# Mutating an antibody Fv against the SHB SH2 domain

The target is the SH2 domain of mouse SH2 domain-containing adapter protein B (SHB).

Target sequence: WYHGAISRSDAENLLRLCKECSYLVRNSQTSKHDYSLSLKSNQGFMHMKLAKTKEKYVLGQNSPPFDSVPEVIHYYTTRKLPIKGAEHLSLLYPV

Starting Fv, with each chain numbered sequentially: VH: EVQLVQSGAEVKKPGSSVKVSCKASGGSISNYGVSWVRQAPGQGLEWMGVIIPIFGILNYAQKFQGRVTITADESTSTAYMELSSLRSEDTAVYYCARGREIDEENLALAYWGQGTLVTVSS VL: NFMLTQPHSVSESPGKTVTISCTRSSGSDGKIIAQWYQQRPGSAPTTVIYDNSKRPSGVPDRFSGSIDSSSNSASLTISGLKTEDEADYYCQSFDSSNYYVVFGGGTKLTVL

A model of the two together, with the target as the first chain:
Amino acid sequence: WYHGAISRSDAENLLRLCKECSYLVRNSQTSKHDYSLSLKSNQGFMHMKLAKTKEKYVLGQNSPPFDSVPEVIHYYTTRKLPIKGAEHLSLLYPV
Amino acid sequence: EVQLVQSGAEVKKPGSSVKVSCKASGGSISNYGVSWVRQAPGQGLEWMGVIIPIFGILNYAQKFQGRVTITADESTSTAYMELSSLRSEDTAVYYCARGREIDEENLALAYWGQGTLVTVSS
Amino acid sequence: NFMLTQPHSVSESPGKTVTISCTRSSGSDGKIIAQWYQQRPGSAPTTVIYDNSKRPSGVPDRFSGSIDSSSNSASLTISGLKTEDEADYYCQSFDSSNYYVVFGGGTKLTVL
């Protein structure tokens, strides 16, 4: 699921024909120390910030802090994403 | 097709407040974020703030911090901007603009309201 | 946060090509991601380019966008200029660290 330095547009192309809850992680285009989570929904694509702050990783604004990106991903394979209005989404299908 | 319809022009006295509404039709505002942008006569676009309810984001330009309040009512697909302690230099056209994509890292404004002229005069 | 600098004005003849630059201030992290808006006199802005190079539905393909990461800049190129392209053009970027929208100062395009 980790794709490194691919662009936001590249991530959307990889996800375009995928089913809902398909996802990948990439390097942030706008921050050298952060990652981005790109996700397919029925409404299109979602891009969430995976920020590193004080050696912890947080997904969006409302996730718990984690020690690593793989722990963030694992946590949300069985739980809904920390976003209002898309509570049916989780990280089901790695791309 | 998403359309943003803003409330009508207003004439205000210095020291008062104004609240401008922005109603979306044909789509949601809560997932895509709404920015407020003003333009004084003969001047460029000046960003005032953004609300992105799905991500829990609310942020104001430093120039307007303490005077501006941006809210969204998801049930009516309406965003609001209230500017207090008005001065003559607040005379401008105020635009709302909705985001294009559900993206925490890039905010591209896709749909613009028609603008609301606010005139502040004694 | 960063600043975006545009030329104040540019002019070119009908049928020719014009390029409008947008330079992001130094000290910014990551690659520039730019949007471009057109504003005709007396009208609300409309989006002509987003995500560096994408065109919204209904925008002619003579409008194109590009970036140059080495110069920390974005460009809007309008080919086959028409008199109706005479407008103000604004670049815009987003500071995702501070959730801040930044506009360039705008460029007045004159088609002579």

Every structure and binding outcome described here is computed rather than measured.

Mutant 1. Heavy-chain G56D replaces a CDR-H2 glycine that has no lasting target contact. The mutant is predicted to bind more tightly than the starting design and becomes the running best. D56 hydrogen-bonds to target N62 and lies against target K84, forming a salt bridge. The gain probably comes from placing a carboxylate beside these polar groups.

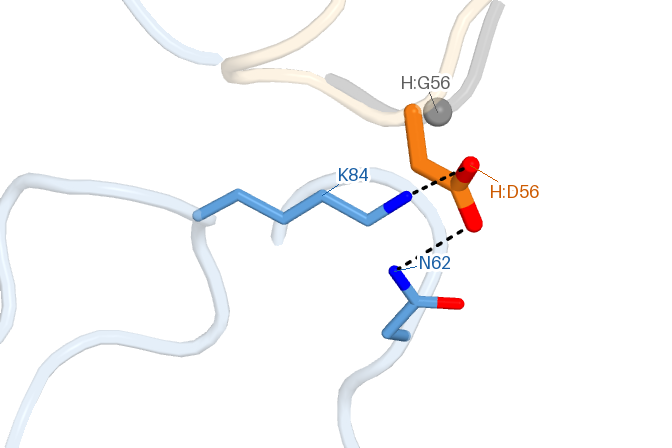
Heavy-chain G56D beside target N62 and K84, with the old residue gray, the new one orange and target residues blue. These views use one predicted model apiece and draw its polar contacts as dashes; some don't hold up in repeat predictions, and the text doesn't count them.

Mutant 2. Heavy-chain E104L alters a CDR-H3 glutamate that rests on target M48 and K49 and hydrogen-bonds to target Q61 and the H47 and K49 backbones. It ranks far below the running best. Leucine keeps only the backbone bond to H47, suggesting that its shorter, branched side chain fits this surface poorly.

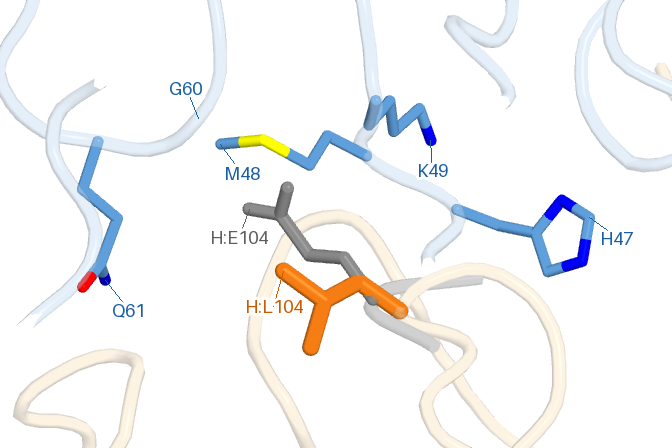
Heavy-chain E104L with target H47, M48, K49, G60 and Q61.

Mutant 3. Light-chain K31Q changes a CDR-L1 residue whose backbone pairs with that of target Q29. The prediction is essentially unchanged, and the lysine stays. Glutamine preserves the pairing and adds a hydrogen bond to Q29, which may merely replace a bond to water.

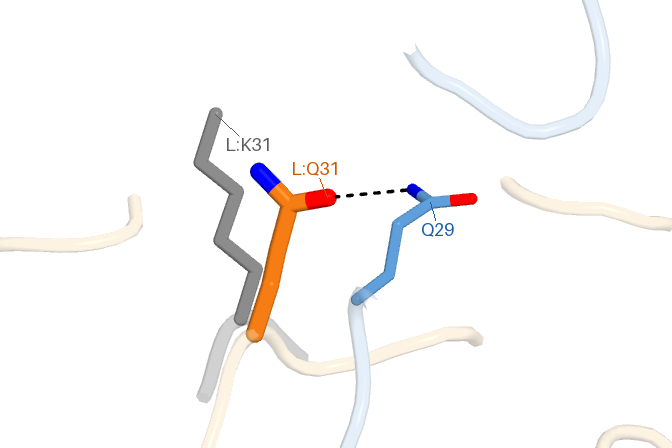
Light-chain K31Q with target Q29.

Mutant 4. In heavy-chain I54L + light-chain D51L, the original CDR-H2 isoleucine touches target I83 and bonds to the target K84 backbone, while the CDR-L2 aspartate forms a salt bridge with target R8. The mutant ranks about level with the running best and is not kept. L54 touches target G85 instead, and L51 has no stable partner. The lost contacts appear dispensable, although the mutations could offset each other.

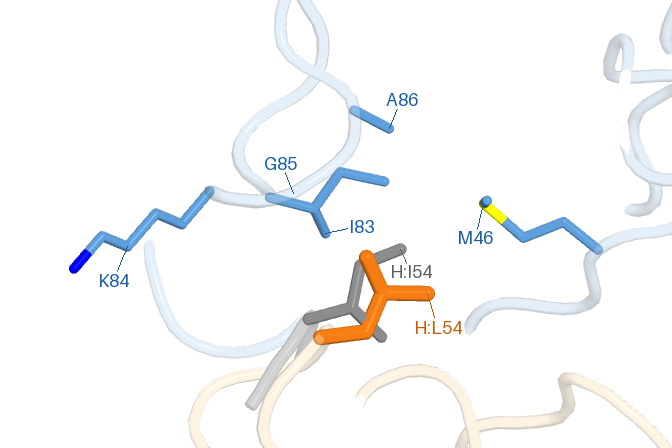
Heavy-chain I54L with target M46, I83, K84, G85 and A86.

Mutant 5. Heavy-chain I102H + E104W changes CDR-H3 residues that both pair with the target H47 backbone, with I102 lying on target M46 and E104 on M48 and K49. The calculation strongly disfavors it. Histidine retains the isoleucine's contacts, whereas tryptophan reaches target I83 but gives up K49 and Q61. The bulky indole is the likelier cause, though neither mutation is tested alone.

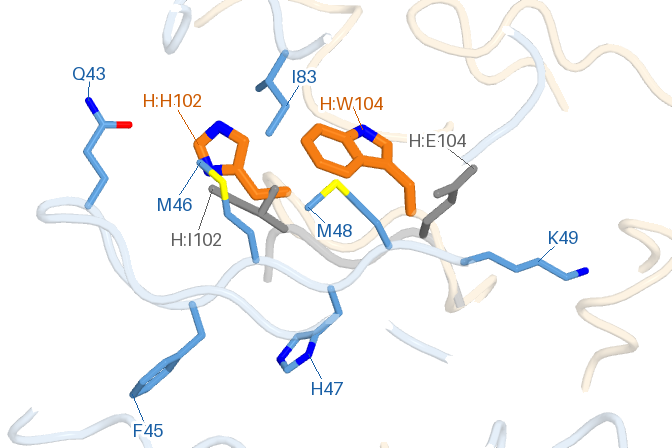
Heavy-chain I102H + E104W with target M46, H47, M48, K49 and I83.

Mutant 6. Heavy-chain E104N shortens and neutralizes the side chain spanning target M48, K49 and Q61. The mutant is predicted to bind more weakly. Asparagine still bonds to the target H47 and K49 backbones but loses the packing and the Q61 bond, so reach seems to matter.

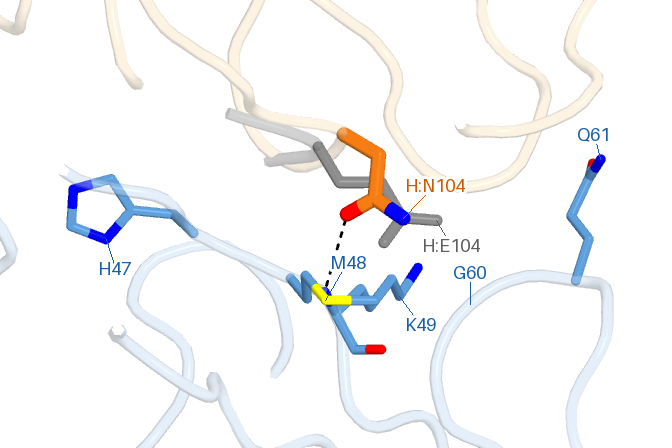
Heavy-chain E104N with target H47, M48, K49, G60 and Q61.

Mutant 7. Heavy-chain F55A + E104R removes a CDR-H2 ring that covers target M46, M48 and I83, and reverses the charge beside target K49. It comes out far behind in the prediction. No reliable complex emerges, so new contacts cannot be assigned. Lost hydrophobic burial and repulsion from K49 are both plausible causes.

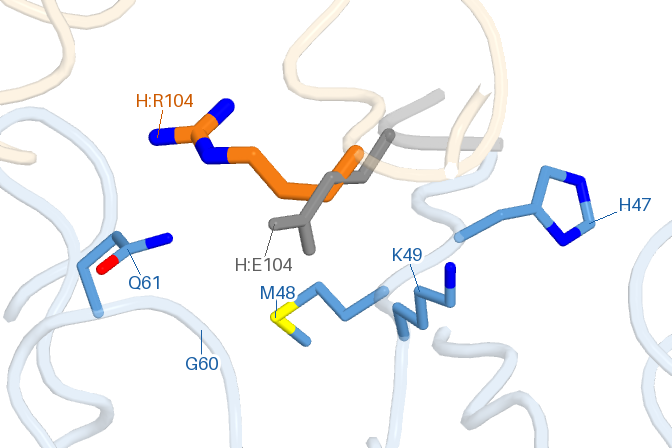
Heavy-chain E104R with target H47, M48, K49, G60 and Q61.

Mutant 8. Heavy-chain E104M + light-chain Y100S replaces the glutamate lying on target M48 and K49, along with a CDR-L3 tyrosine that lacks a lasting target contact. The calculation favors the pair, and both enter the running best. M104 keeps the packing and the backbone bond to target H47 and also touches target G60, while S100 stays unengaged. A long, unbranched, neutral side chain probably suits this surface, though the serine may also contribute.

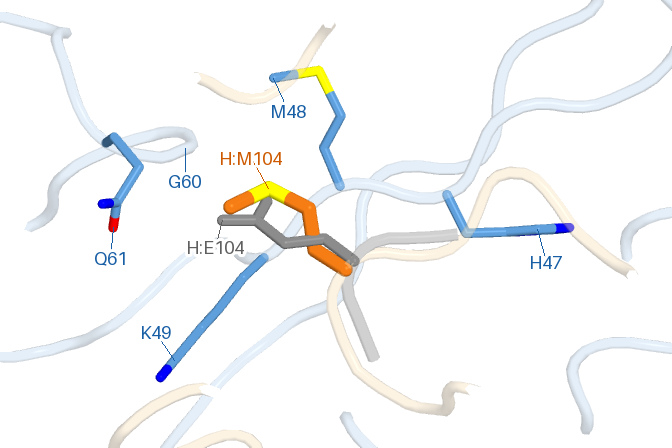
Heavy-chain E104M with target H47, M48, K49, G60 and Q61.

Mutant 9. Heavy-chain Y32S + I54S shrinks a CDR-H1 tyrosine that grazes target Q43 and the isoleucine on target I83. It is predicted to destabilize the complex greatly. S32 has no steady partner, and S54 bonds to the target K84 backbone but leaves I83. Heavy-chain D56 and M104 also lose some packing, so the larger residues may help brace the loops.

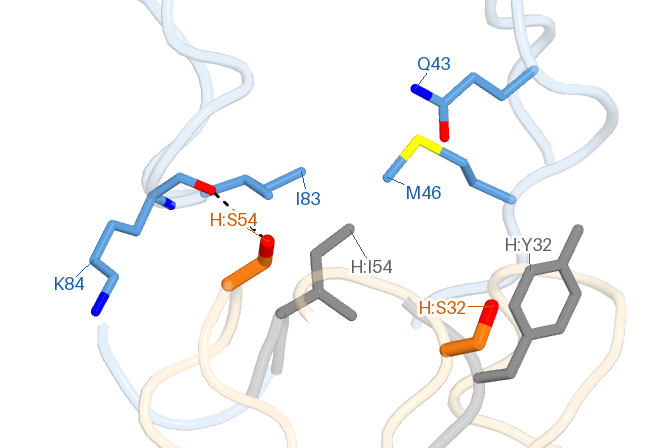
Heavy-chain Y32S + I54S with target Q43, M46, I83 and K84.

Mutant 10. Heavy-chain I102W enlarges the residue that sits on target M46 and pairs with the H47 backbone. It ranks lower than the running best. Tryptophan keeps those contacts and adds target Q43, but heavy-chain E105 no longer rests on target K49. The extra bulk may nudge CDR-H3 out of place.

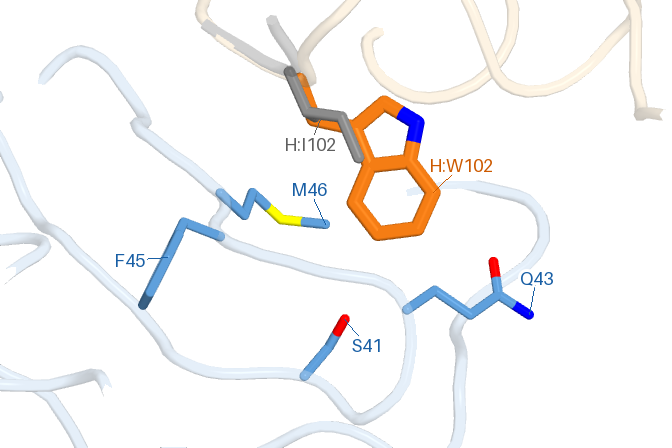
Heavy-chain I102W with target S41, Q43, F45 and M46.

Mutant 11. Heavy-chain M104L + light-chain D29Y exchanges the methionine on target M48, K49 and G60 and a CDR-L1 aspartate on target S31 and K32. Predicted binding is much weaker. Tyrosine preserves the aspartate's contacts, but leucine again holds only the target H47 backbone. Together with mutant 2, this points to leucine's shape as the main problem.

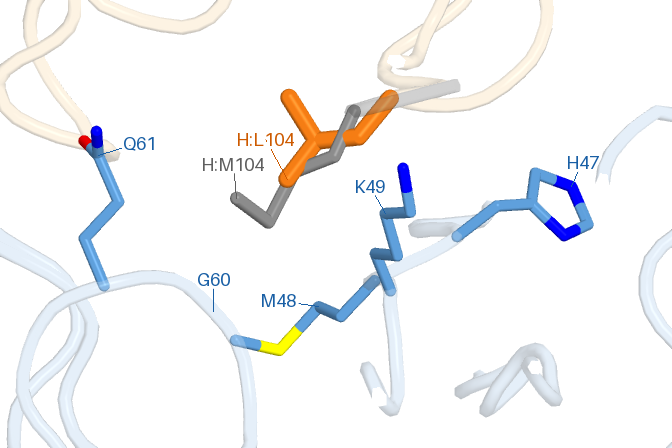
Heavy-chain M104L with target H47, M48, K49, G60 and Q61.

Mutant 12. Heavy-chain M104N + light-chain S96D changes the same methionine and a CDR-L3 serine that hydrogen-bonds to target T30 and K49. The pair is strongly disfavored by the calculation. N104 bonds to the target backbone but loses the packing. D96 forms a salt bridge with target K49, yet gives up T30 and sits near target D34. Lost packing and charge repulsion probably outweigh the new bridge.

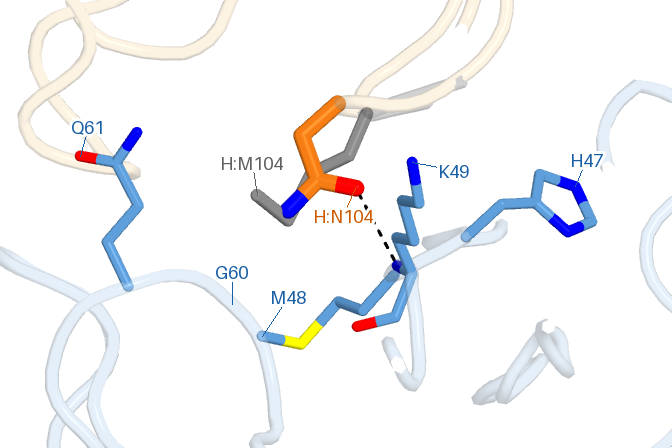
Heavy-chain M104N with target H47, M48, K49, G60 and Q61.

Mutant 13. Heavy-chain Y32A + E101L replaces the tyrosine that brushes target Q43 and a CDR-H3 glutamate lying against target R8, near target E12. It ranks much lower. A32 makes no stable contact, L101 moves to target Q43, and CDR-H2 loses several of its contacts with target I83 and K84. Any relief of repulsion from E12 seems outweighed by this rearrangement, which either mutation could cause.

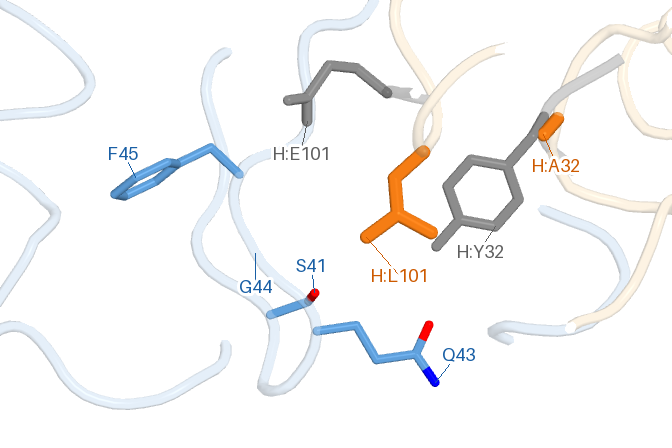
Heavy-chain Y32A + E101L with target S41, Q43, G44 and F45, the old binder superimposed on the new pose.

Mutant 14. Heavy-chain E105M + light-chain D29E alters a CDR-H3 glutamate that hydrogen-bonds to target S28 and S36 and touches K49, plus the aspartate on target S31 and K32. The mutant falls far behind in the prediction and cannot be placed on the target with confidence. Methionine's inability to replace the hydrogen bonds is a likely reason, but D29E may share the blame.

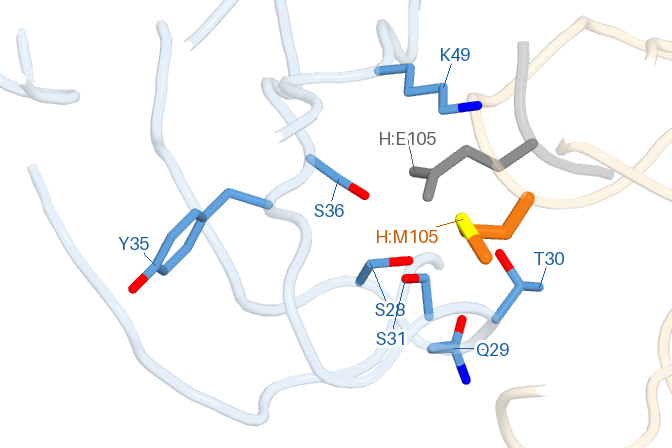
Heavy-chain E105M, superimposed on the earlier pose, with target S28, T30, S36 and K49.

Mutant 15. Heavy-chain I54Y + light-chain D29E enlarges both the isoleucine at target I83 and K84 and the aspartate at target S31 and K32. It is predicted to be strongly destabilizing. Y54 gains contacts with target N62 and P82, but heavy-chain F55 leaves target M48 and I83, and light-chain E29 touches only K32. Tyrosine may crowd its neighbor, although an effect of D29E cannot be excluded.

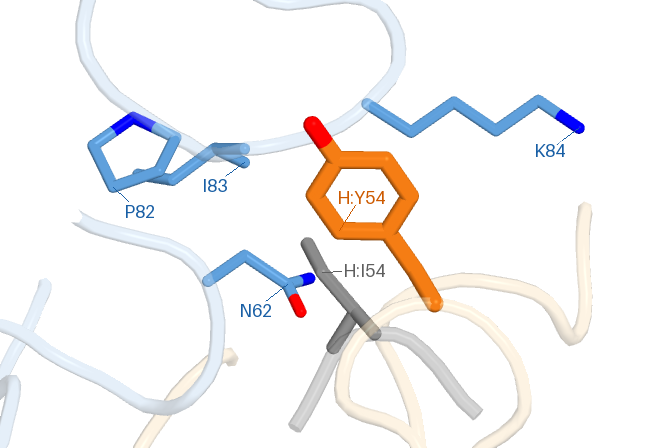
Heavy-chain I54Y with target N62, P82, I83 and K84, the old binder superimposed on the new pose.

Mutant 16. Heavy-chain P53Q + light-chain K31H changes a CDR-H2 proline that skims target K84 and the lysine paired with the target Q29 backbone. The ranking hardly moves, and neither mutation is kept. Both contacts persist, suggesting that these side chains matter little.

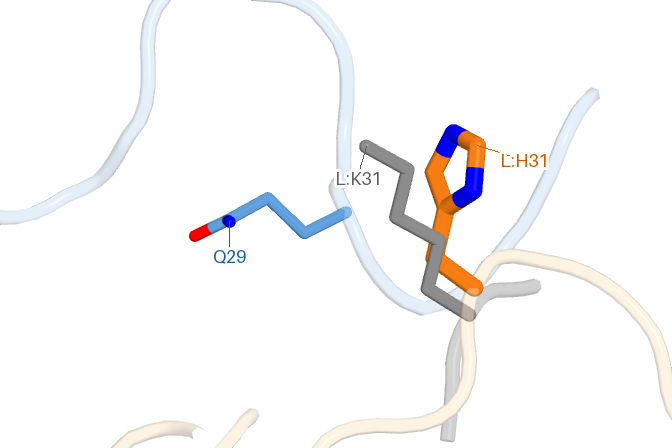
Light-chain K31H with target Q29.

The best design overall is mutant 8, which carries heavy-chain G56D + E104M and light-chain Y100S. Its interface is modelled with confidence, and it is predicted to bind far more tightly than the starting Fv.

Final sequence: VH: EVQLVQSGAEVKKPGSSVKVSCKASGGSISNYGVSWVRQAPGQGLEWMGVIIPIFDILNYAQKFQGRVTITADESTSTAYMELSSLRSEDTAVYYCARGREIDMENLALAYWGQGTLVTVSS VL: NFMLTQPHSVSESPGKTVTISCTRSSGSDGKIIAQWYQQRPGSAPTTVIYDNSKRPSGVPDRFSGSIDSSSNSASLTISGLKTEDEADYYCQSFDSSNYSVVFGGGTKLTVL

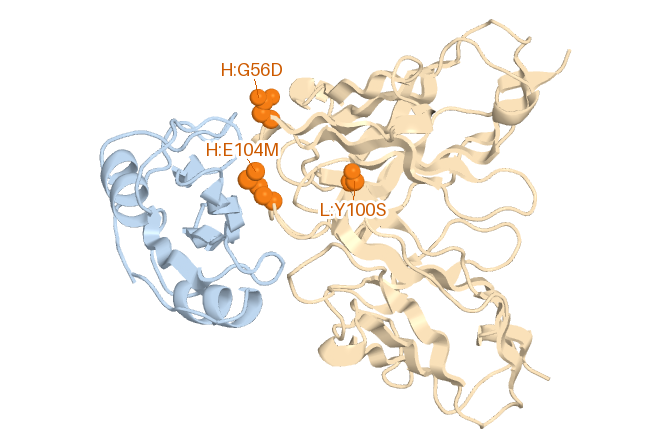
The final complex, with the target pale blue, the binder pale orange and side chains that differ from the start as orange spheres.

Against this target, the predictions favor a CDR-H3 whose backbone pairs with target H47 at heavy-chain positions 102 and 104. Isoleucine does better than tryptophan at 102, and 104 suits a long, slender side chain such as methionine lying along target M48, K49 and G60. The best design also keeps acidic residues in this loop, with heavy-chain E101 and D103 at target R8 and heavy-chain E105 at target S28 and S36. In CDR-H2, the predictions favor hydrophobic residues at 54 and 55, covering target M46, M48 and I83, and an aspartate at 56 facing target N62 and K84. Light-chain D29, I33 and S96 line target T30 to K32, while light-chain position 31 binds through its backbone and tolerates substitution.

The predictions argue against leucine or asparagine at heavy-chain 104. On the weaker evidence of paired mutations, they also discourage tryptophan or arginine there, small residues at heavy-chain 32, 54 or 55, tyrosine at heavy-chain 54, loss of the heavy-chain 101 or 105 carboxylate, and a new acidic residue near target D34.